The target is the PilT protein domain protein from Thermoproteaceae.

Target sequence: MSLVFDASAIIRLVELKPDKAVNALRNQYTVDLAYHEIGNYLWKISKLTSINIESLLKAFNSVISLMNVISIGLNSDAINLARRMNITYYDATYVYLTLKLNAKLVTEDKELMTKFPNITISIEEL

Starting minibinder: SPSDRIASALLRFLAADSRYRSRTSPGLGEEQKRRAEELFPRLDAAAERLDVEEAERVVAEVRAL

All structures and binding effects here are computed, not measured.

Problem: In the starting binder, which serves as the working design, F13 on helix 1 nestles against target A21, V22, V63 and L66. Does the mutation F13I help or harm binding?

Solution: It harms predicted binding greatly, and the candidate has no reliable pose. A smaller, branched isoleucine probably cannot cover this hydrophobic patch as the ring does.

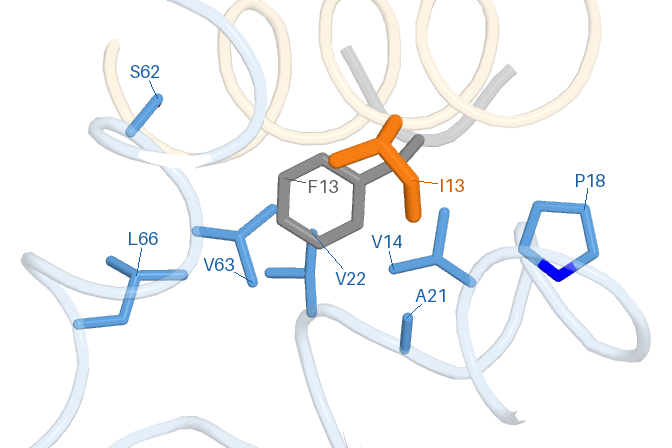
F13I beside target A21, V22, V63 and L66, with the old side chain gray, the new one orange and target residues blue. Each close-up shows one of several predicted models, with close polar atoms joined by dashes; the text follows the consensus of the predictions, so the two can differ.

Problem: On binder helix 1, S3 hydrogen-bonds to the backbone of target L48 and touches T49, while binder R5 grazes target E15. Does binding go down after S3N/R5M?

Solution: Yes, predicted binding falls sharply, and the binder's placement becomes uncertain. Losing serine's compact hydroxyl or arginine's positive charge could be responsible, but the pair does not separate them.

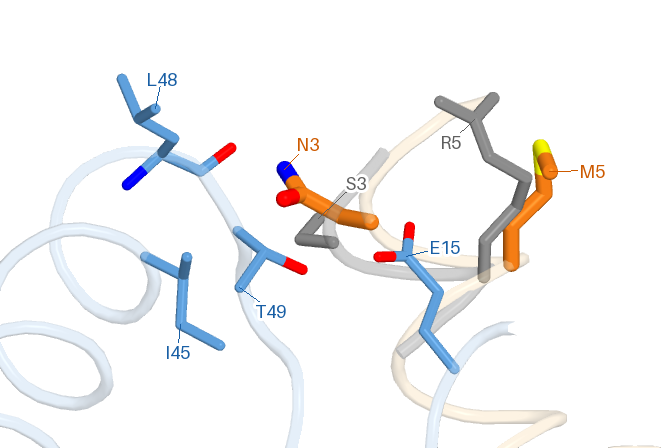
S3N/R5M with target E15, I45, L48 and T49.

Problem: Y20 on binder helix 1 lies against target V22 and R26. What is expected of Y20L relative to the working design?

Solution: Binding is likely impaired, with no trustworthy picture of the new contacts. Leucine remains hydrophobic but lacks the flat ring that presumably suits both a valine and an arginine neighbour.

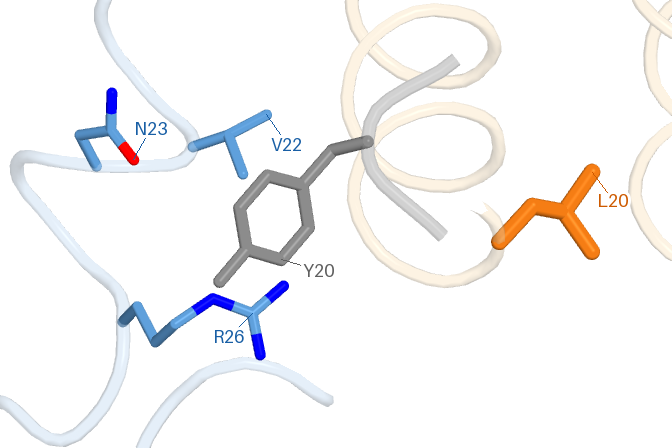
Y20L, overlaid on the earlier pose, with target V22, N23 and R26.

Problem: A16 on binder helix 1 only brushes target P18, D19 and V22. Does A16G make the binder less sticky toward the target?

Solution: Yes, far less sticky in the prediction, and no dependable pose emerges. Such faint contacts hardly explain the loss; glycine may loosen this stretch of helix.

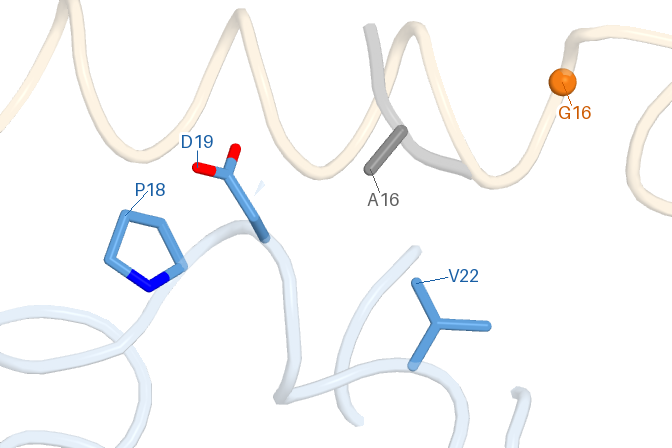
A16G, overlaid on the earlier pose, with target P18, D19 and V22.

Problem: L10 on binder helix 1 sits among target V14, L56, A59 and F60. Does L10K help or harm?

Solution: It does severe harm to modelled binding and leaves the pose unresolved. Burying lysine's charge among nonpolar side chains would cost it its surrounding water, which likely explains the result.

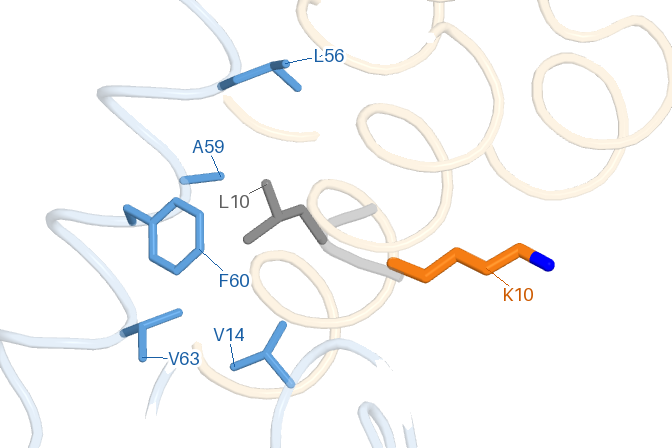
L10K, overlaid on the earlier pose, with target V14, L56, A59 and F60.

Problem: Binder R5 lies just within reach of target E15. Does binding drop after R5E?

Solution: Yes, it is predicted to drop, and the new contacts are uncertain. Reversing the charge probably turns an attraction to that glutamate into repulsion.

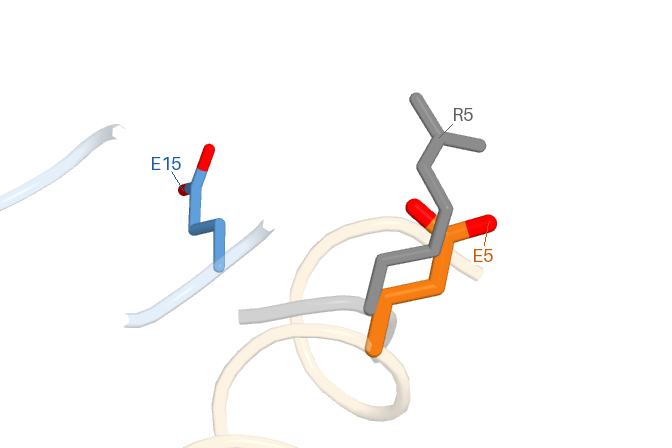
R5E with target E15.

Problem: On binder helix 1, D17 skims target V22, R26 and L66, and binder R21 skims target S65 and L66. How should D17N/R21S compare with the working design?

Solution: Binding is likely much impaired, and no convincing complex forms. Neutralizing the aspartate may remove an attraction to target R26, though either mutation could be at fault.

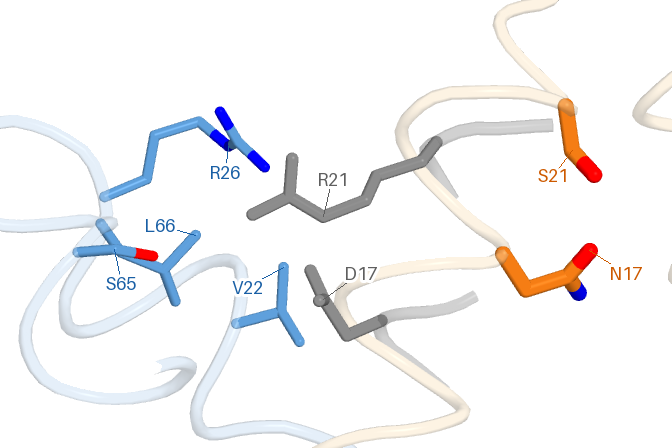
D17N/R21S, overlaid on the earlier pose, with target V22, R26, S65 and L66.

Problem: Binder R5 still makes only glancing contact with target E15. Is the binder less sticky with R5Y?

Solution: Yes, it is predicted to be much less sticky, with no settled pose. Every candidate so far that removes this positive charge does worse, suggesting that charge matters even where contact is light.

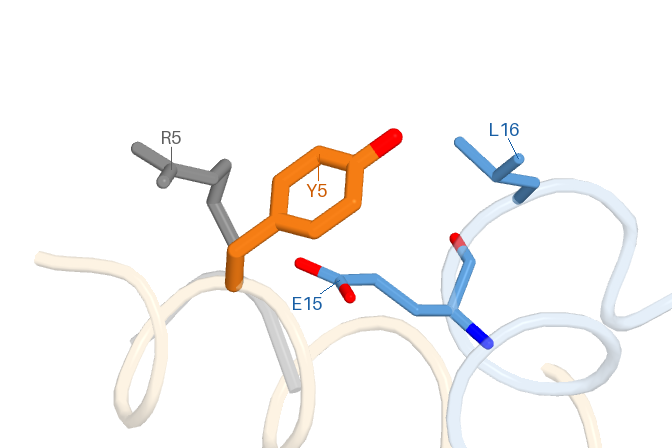
R5Y, overlaid on the earlier pose, with target E15 and L16.

Problem: On binder helix 1, L14 rests on target A59, and binder R21 lightly meets target S65 and L66. Does L14H/R21M help or harm?

Solution: It harms computed binding badly, and the binder cannot be placed reliably. Polar histidine may suit the alanine poorly, or the lost arginine may matter; the effects cannot be told apart.

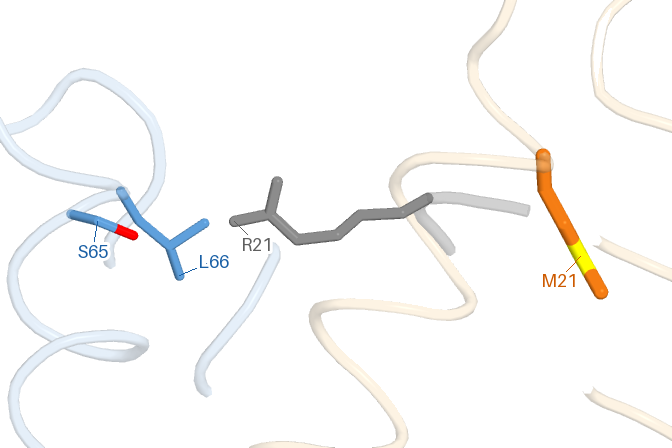
R21M, overlaid on the earlier pose, with target S65 and L66.

Problem: Binder A16 sits at the fringe of target P18, D19 and V22. Does binding go down after A16M?

Solution: Yes, modelled binding goes down, and the pose is in doubt. Methionine may crowd this spot. Since glycine also loses, a small, helix-favoring residue seems to fit best.

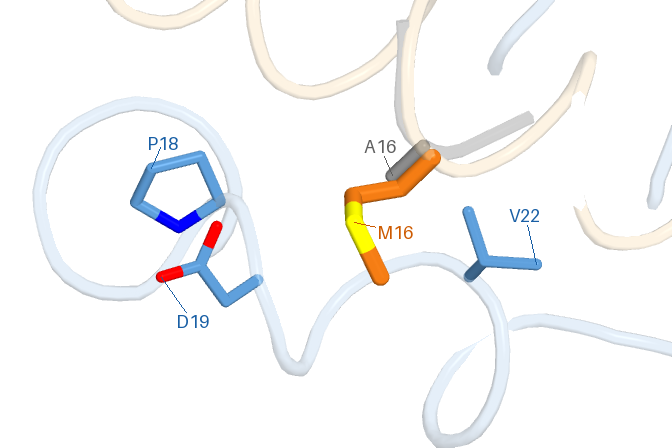
A16M with target P18, D19 and V22.

Problem: Binder L14 leans on target A59. What is the expected outcome of L14I alone?

Solution: Binding is likely impaired, with no firm pose to inspect. Isoleucine branches nearer the backbone, so shape probably matters as well as hydrophobicity. The starting binder remains the working design.

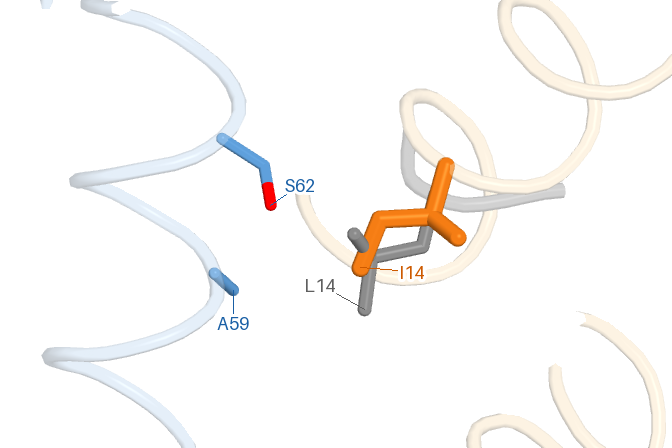
L14I with target A59 and S62.

Problem: E56 on binder helix 3 hydrogen-bonds to target S55 and lies against K58. Does E56H make the binder less sticky?

Solution: No, it is predicted to be far stickier, and this becomes the working design. Histidine hydrogen-bonds to the backbone of target S55 and fits against S55, K58 and A59. Elsewhere, binder D17, Y20 and V52 gain packing with target V22, N23 and L56, respectively. The ring probably covers the target helix better than glutamate while still offering a hydrogen bond.

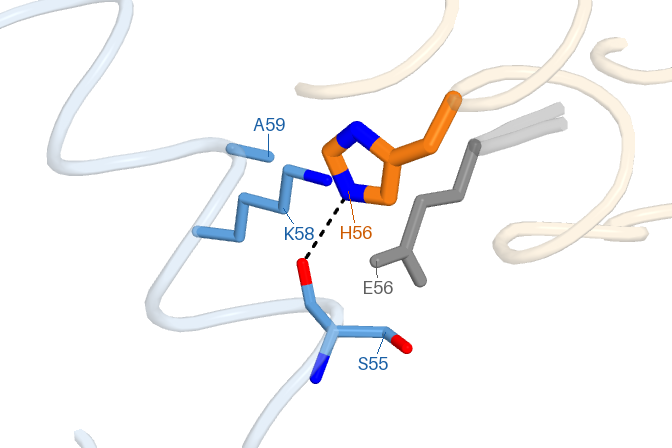
E56H with target S55, K58 and A59.

Problem: Binder F13 still occupies the patch formed by target A21, V22, V63 and L66. Does F13W help or harm?

Solution: It harms predicted binding heavily and yields no credible pose. Tryptophan may be too bulky. With isoleucine also losing, the patch appears to select for phenylalanine's size and shape.

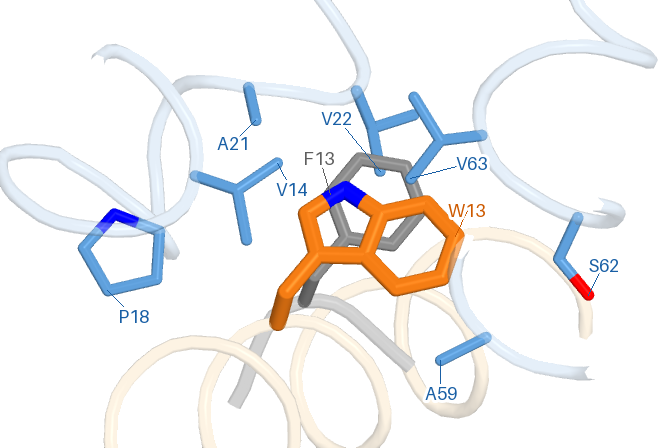
F13W with target V14, P18, A21, V22 and V63.

Problem: S22 on binder helix 1 has no lasting target contact, while V52 on binder helix 3 touches target S55 and L56. Does binding fall after S22V/V52P?

Solution: No, predicted binding rises, and both mutations join the working design. Proline meets target I51 and S55, while the new valine has no steady partner. Binder A7 and A16 gain packing with target L56 and D19. Binder R12 loses its salt bridge to target D19, and binder D17 and Y20 lose their recently gained contacts. Proline may steady the start of helix 3, but neither mutation is tested alone.

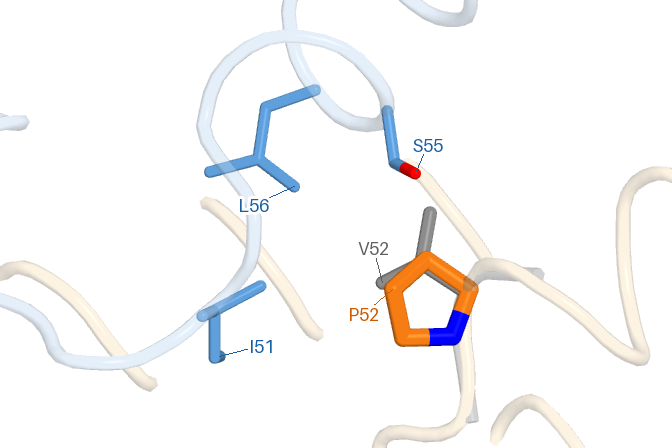
V52P with target I51, S55 and L56.

Problem: Binder R5 now forms a salt bridge with target E15, and E53 on binder helix 3 hydrogen-bonds to target N52 and S55. What is expected of R5L/E53R?

Solution: Binding is likely far weaker than in the working design. Neither new side chain keeps a steady hold on the target. The lost polar interactions are the probable cause, in unknown proportions.

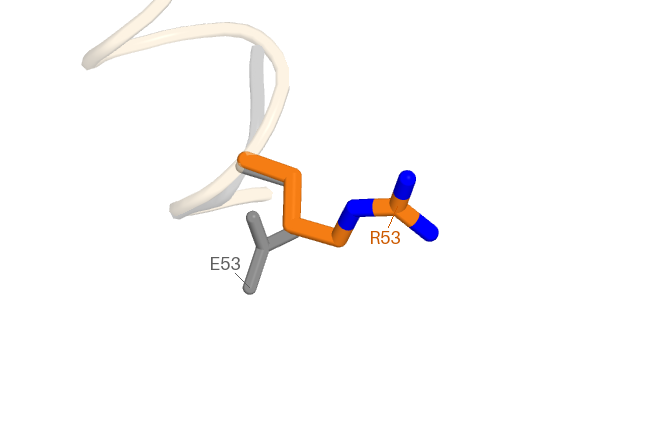
E53R, with the old binder overlaid on the new pose and no target residue near enough to draw.

Problem: A7 on binder helix 1 contacts target L56, and binder R21 grazes target S65 and L66. Is the binder less sticky with A7L/R21E?

Solution: Yes, less sticky by prediction. Leucine reaches target I51 and L56, while glutamate finds no stable contact. Binder S3 gains target T49 but loses I45 and L48, including the backbone hydrogen bond. The larger leucine may displace the helix tip, although the charge reversal could also contribute.

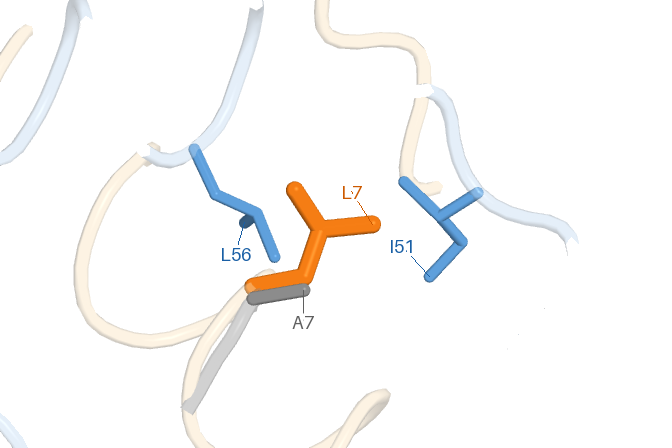
A7L with target I51 and L56.

Problem: R12 on binder helix 1 rests against target P18. Does R12H help or harm?

Solution: Neither, really: predicted binding is about level, so arginine stays. Histidine keeps the same contact, and binder D17 and Y20 regain target V22 and N23. Either side chain seems able to cover the proline.

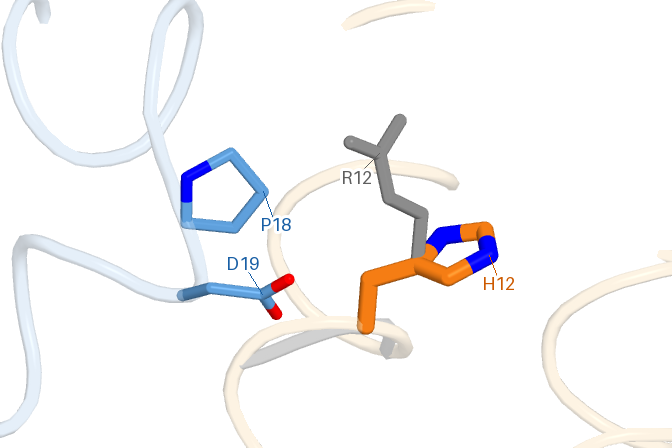
R12H with target P18 and D19.

Problem: A9 on binder helix 1 presses against target V14, E15 and P18. Does binding go down after A9G?

Solution: No, computed binding goes up, and the working design takes the mutation. Glycine only brushes target V14 and P18. Binder S3 gains target T49 and binder I6 gains target I45, while binder A16 loses target D19. Removing the methyl group may let the start of the helix settle closer.

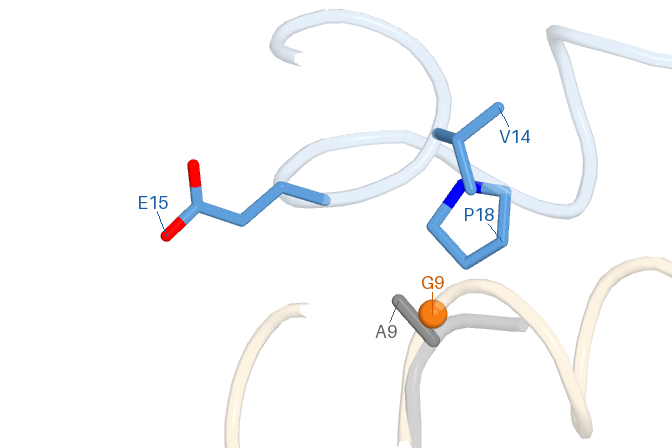
A9G with target V14, E15 and P18.

Problem: Binder L10 remains tucked among target V14, L56, A59 and F60. How should L10M compare with the working design?

Solution: Binding is likely much impaired, so leucine stays. Methionine trades target L56 for V63, and binder S3 and I6 lose their contacts with target T49 and I45. Like lysine, it is long and unbranched, which suggests that the pocket prefers leucine's compact shape.

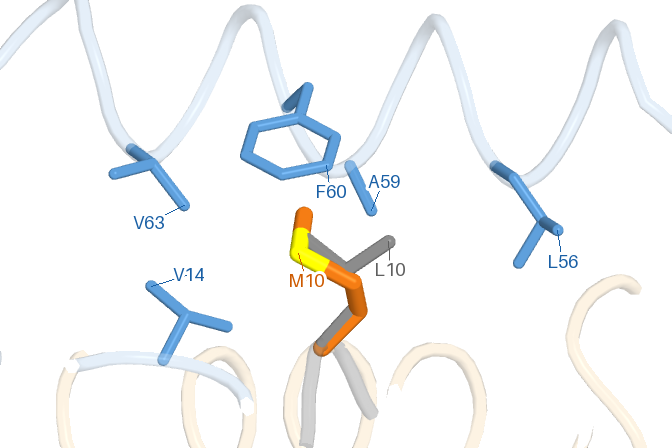
L10M with target V14, L56, A59, F60 and V63.

The best design overall carries A9G/S22V/V52P/E56H and is predicted to bind far better than the start, with a confidently modelled interface.

Final sequence: SPSDRIASGLLRFLAADSRYRVRTSPGLGEEQKRRAEELFPRLDAAAERLDPEEAHRVVAEVRAL

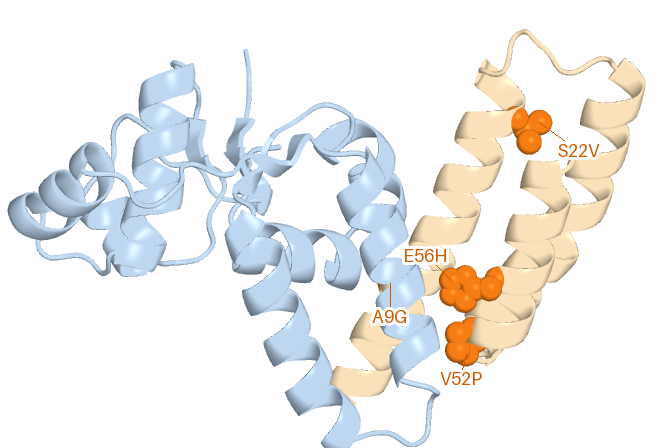
The final complex, with the target pale blue, the binder pale orange and side chains that differ from the start as orange spheres.

The predictions favor a binder whose first helix lays closely fitted hydrophobic side chains across the target's helices. Binder I6 meets target Y41, I45 and F60, binder L10 fills the pocket around target V14 and L56, and binder F13 covers target A21, V22, V63 and L66. Leucine at 14, alanine at 16 and tyrosine at 20 outperform the alternatives tried, while position 9 does better with glycine.

Around that core, they favor keeping binder S3 near target L48, and binder R5 and D17 for their salt bridges to target E15 and R26, although S3 and D17 are changed only in pairs. Binder position 12 accepts arginine or histidine. On helix 3, histidine at 56 gives the clearest predicted gain, E53 hydrogen-bonds to target S55, and proline at 52 is favored together with valine at 22.

The predictions argue against burying a charge at binder position 10, removing the positive charge at 5, and reshaping the side chains at 10, 13, 14, 16 or 20, even when the replacement is also hydrophobic.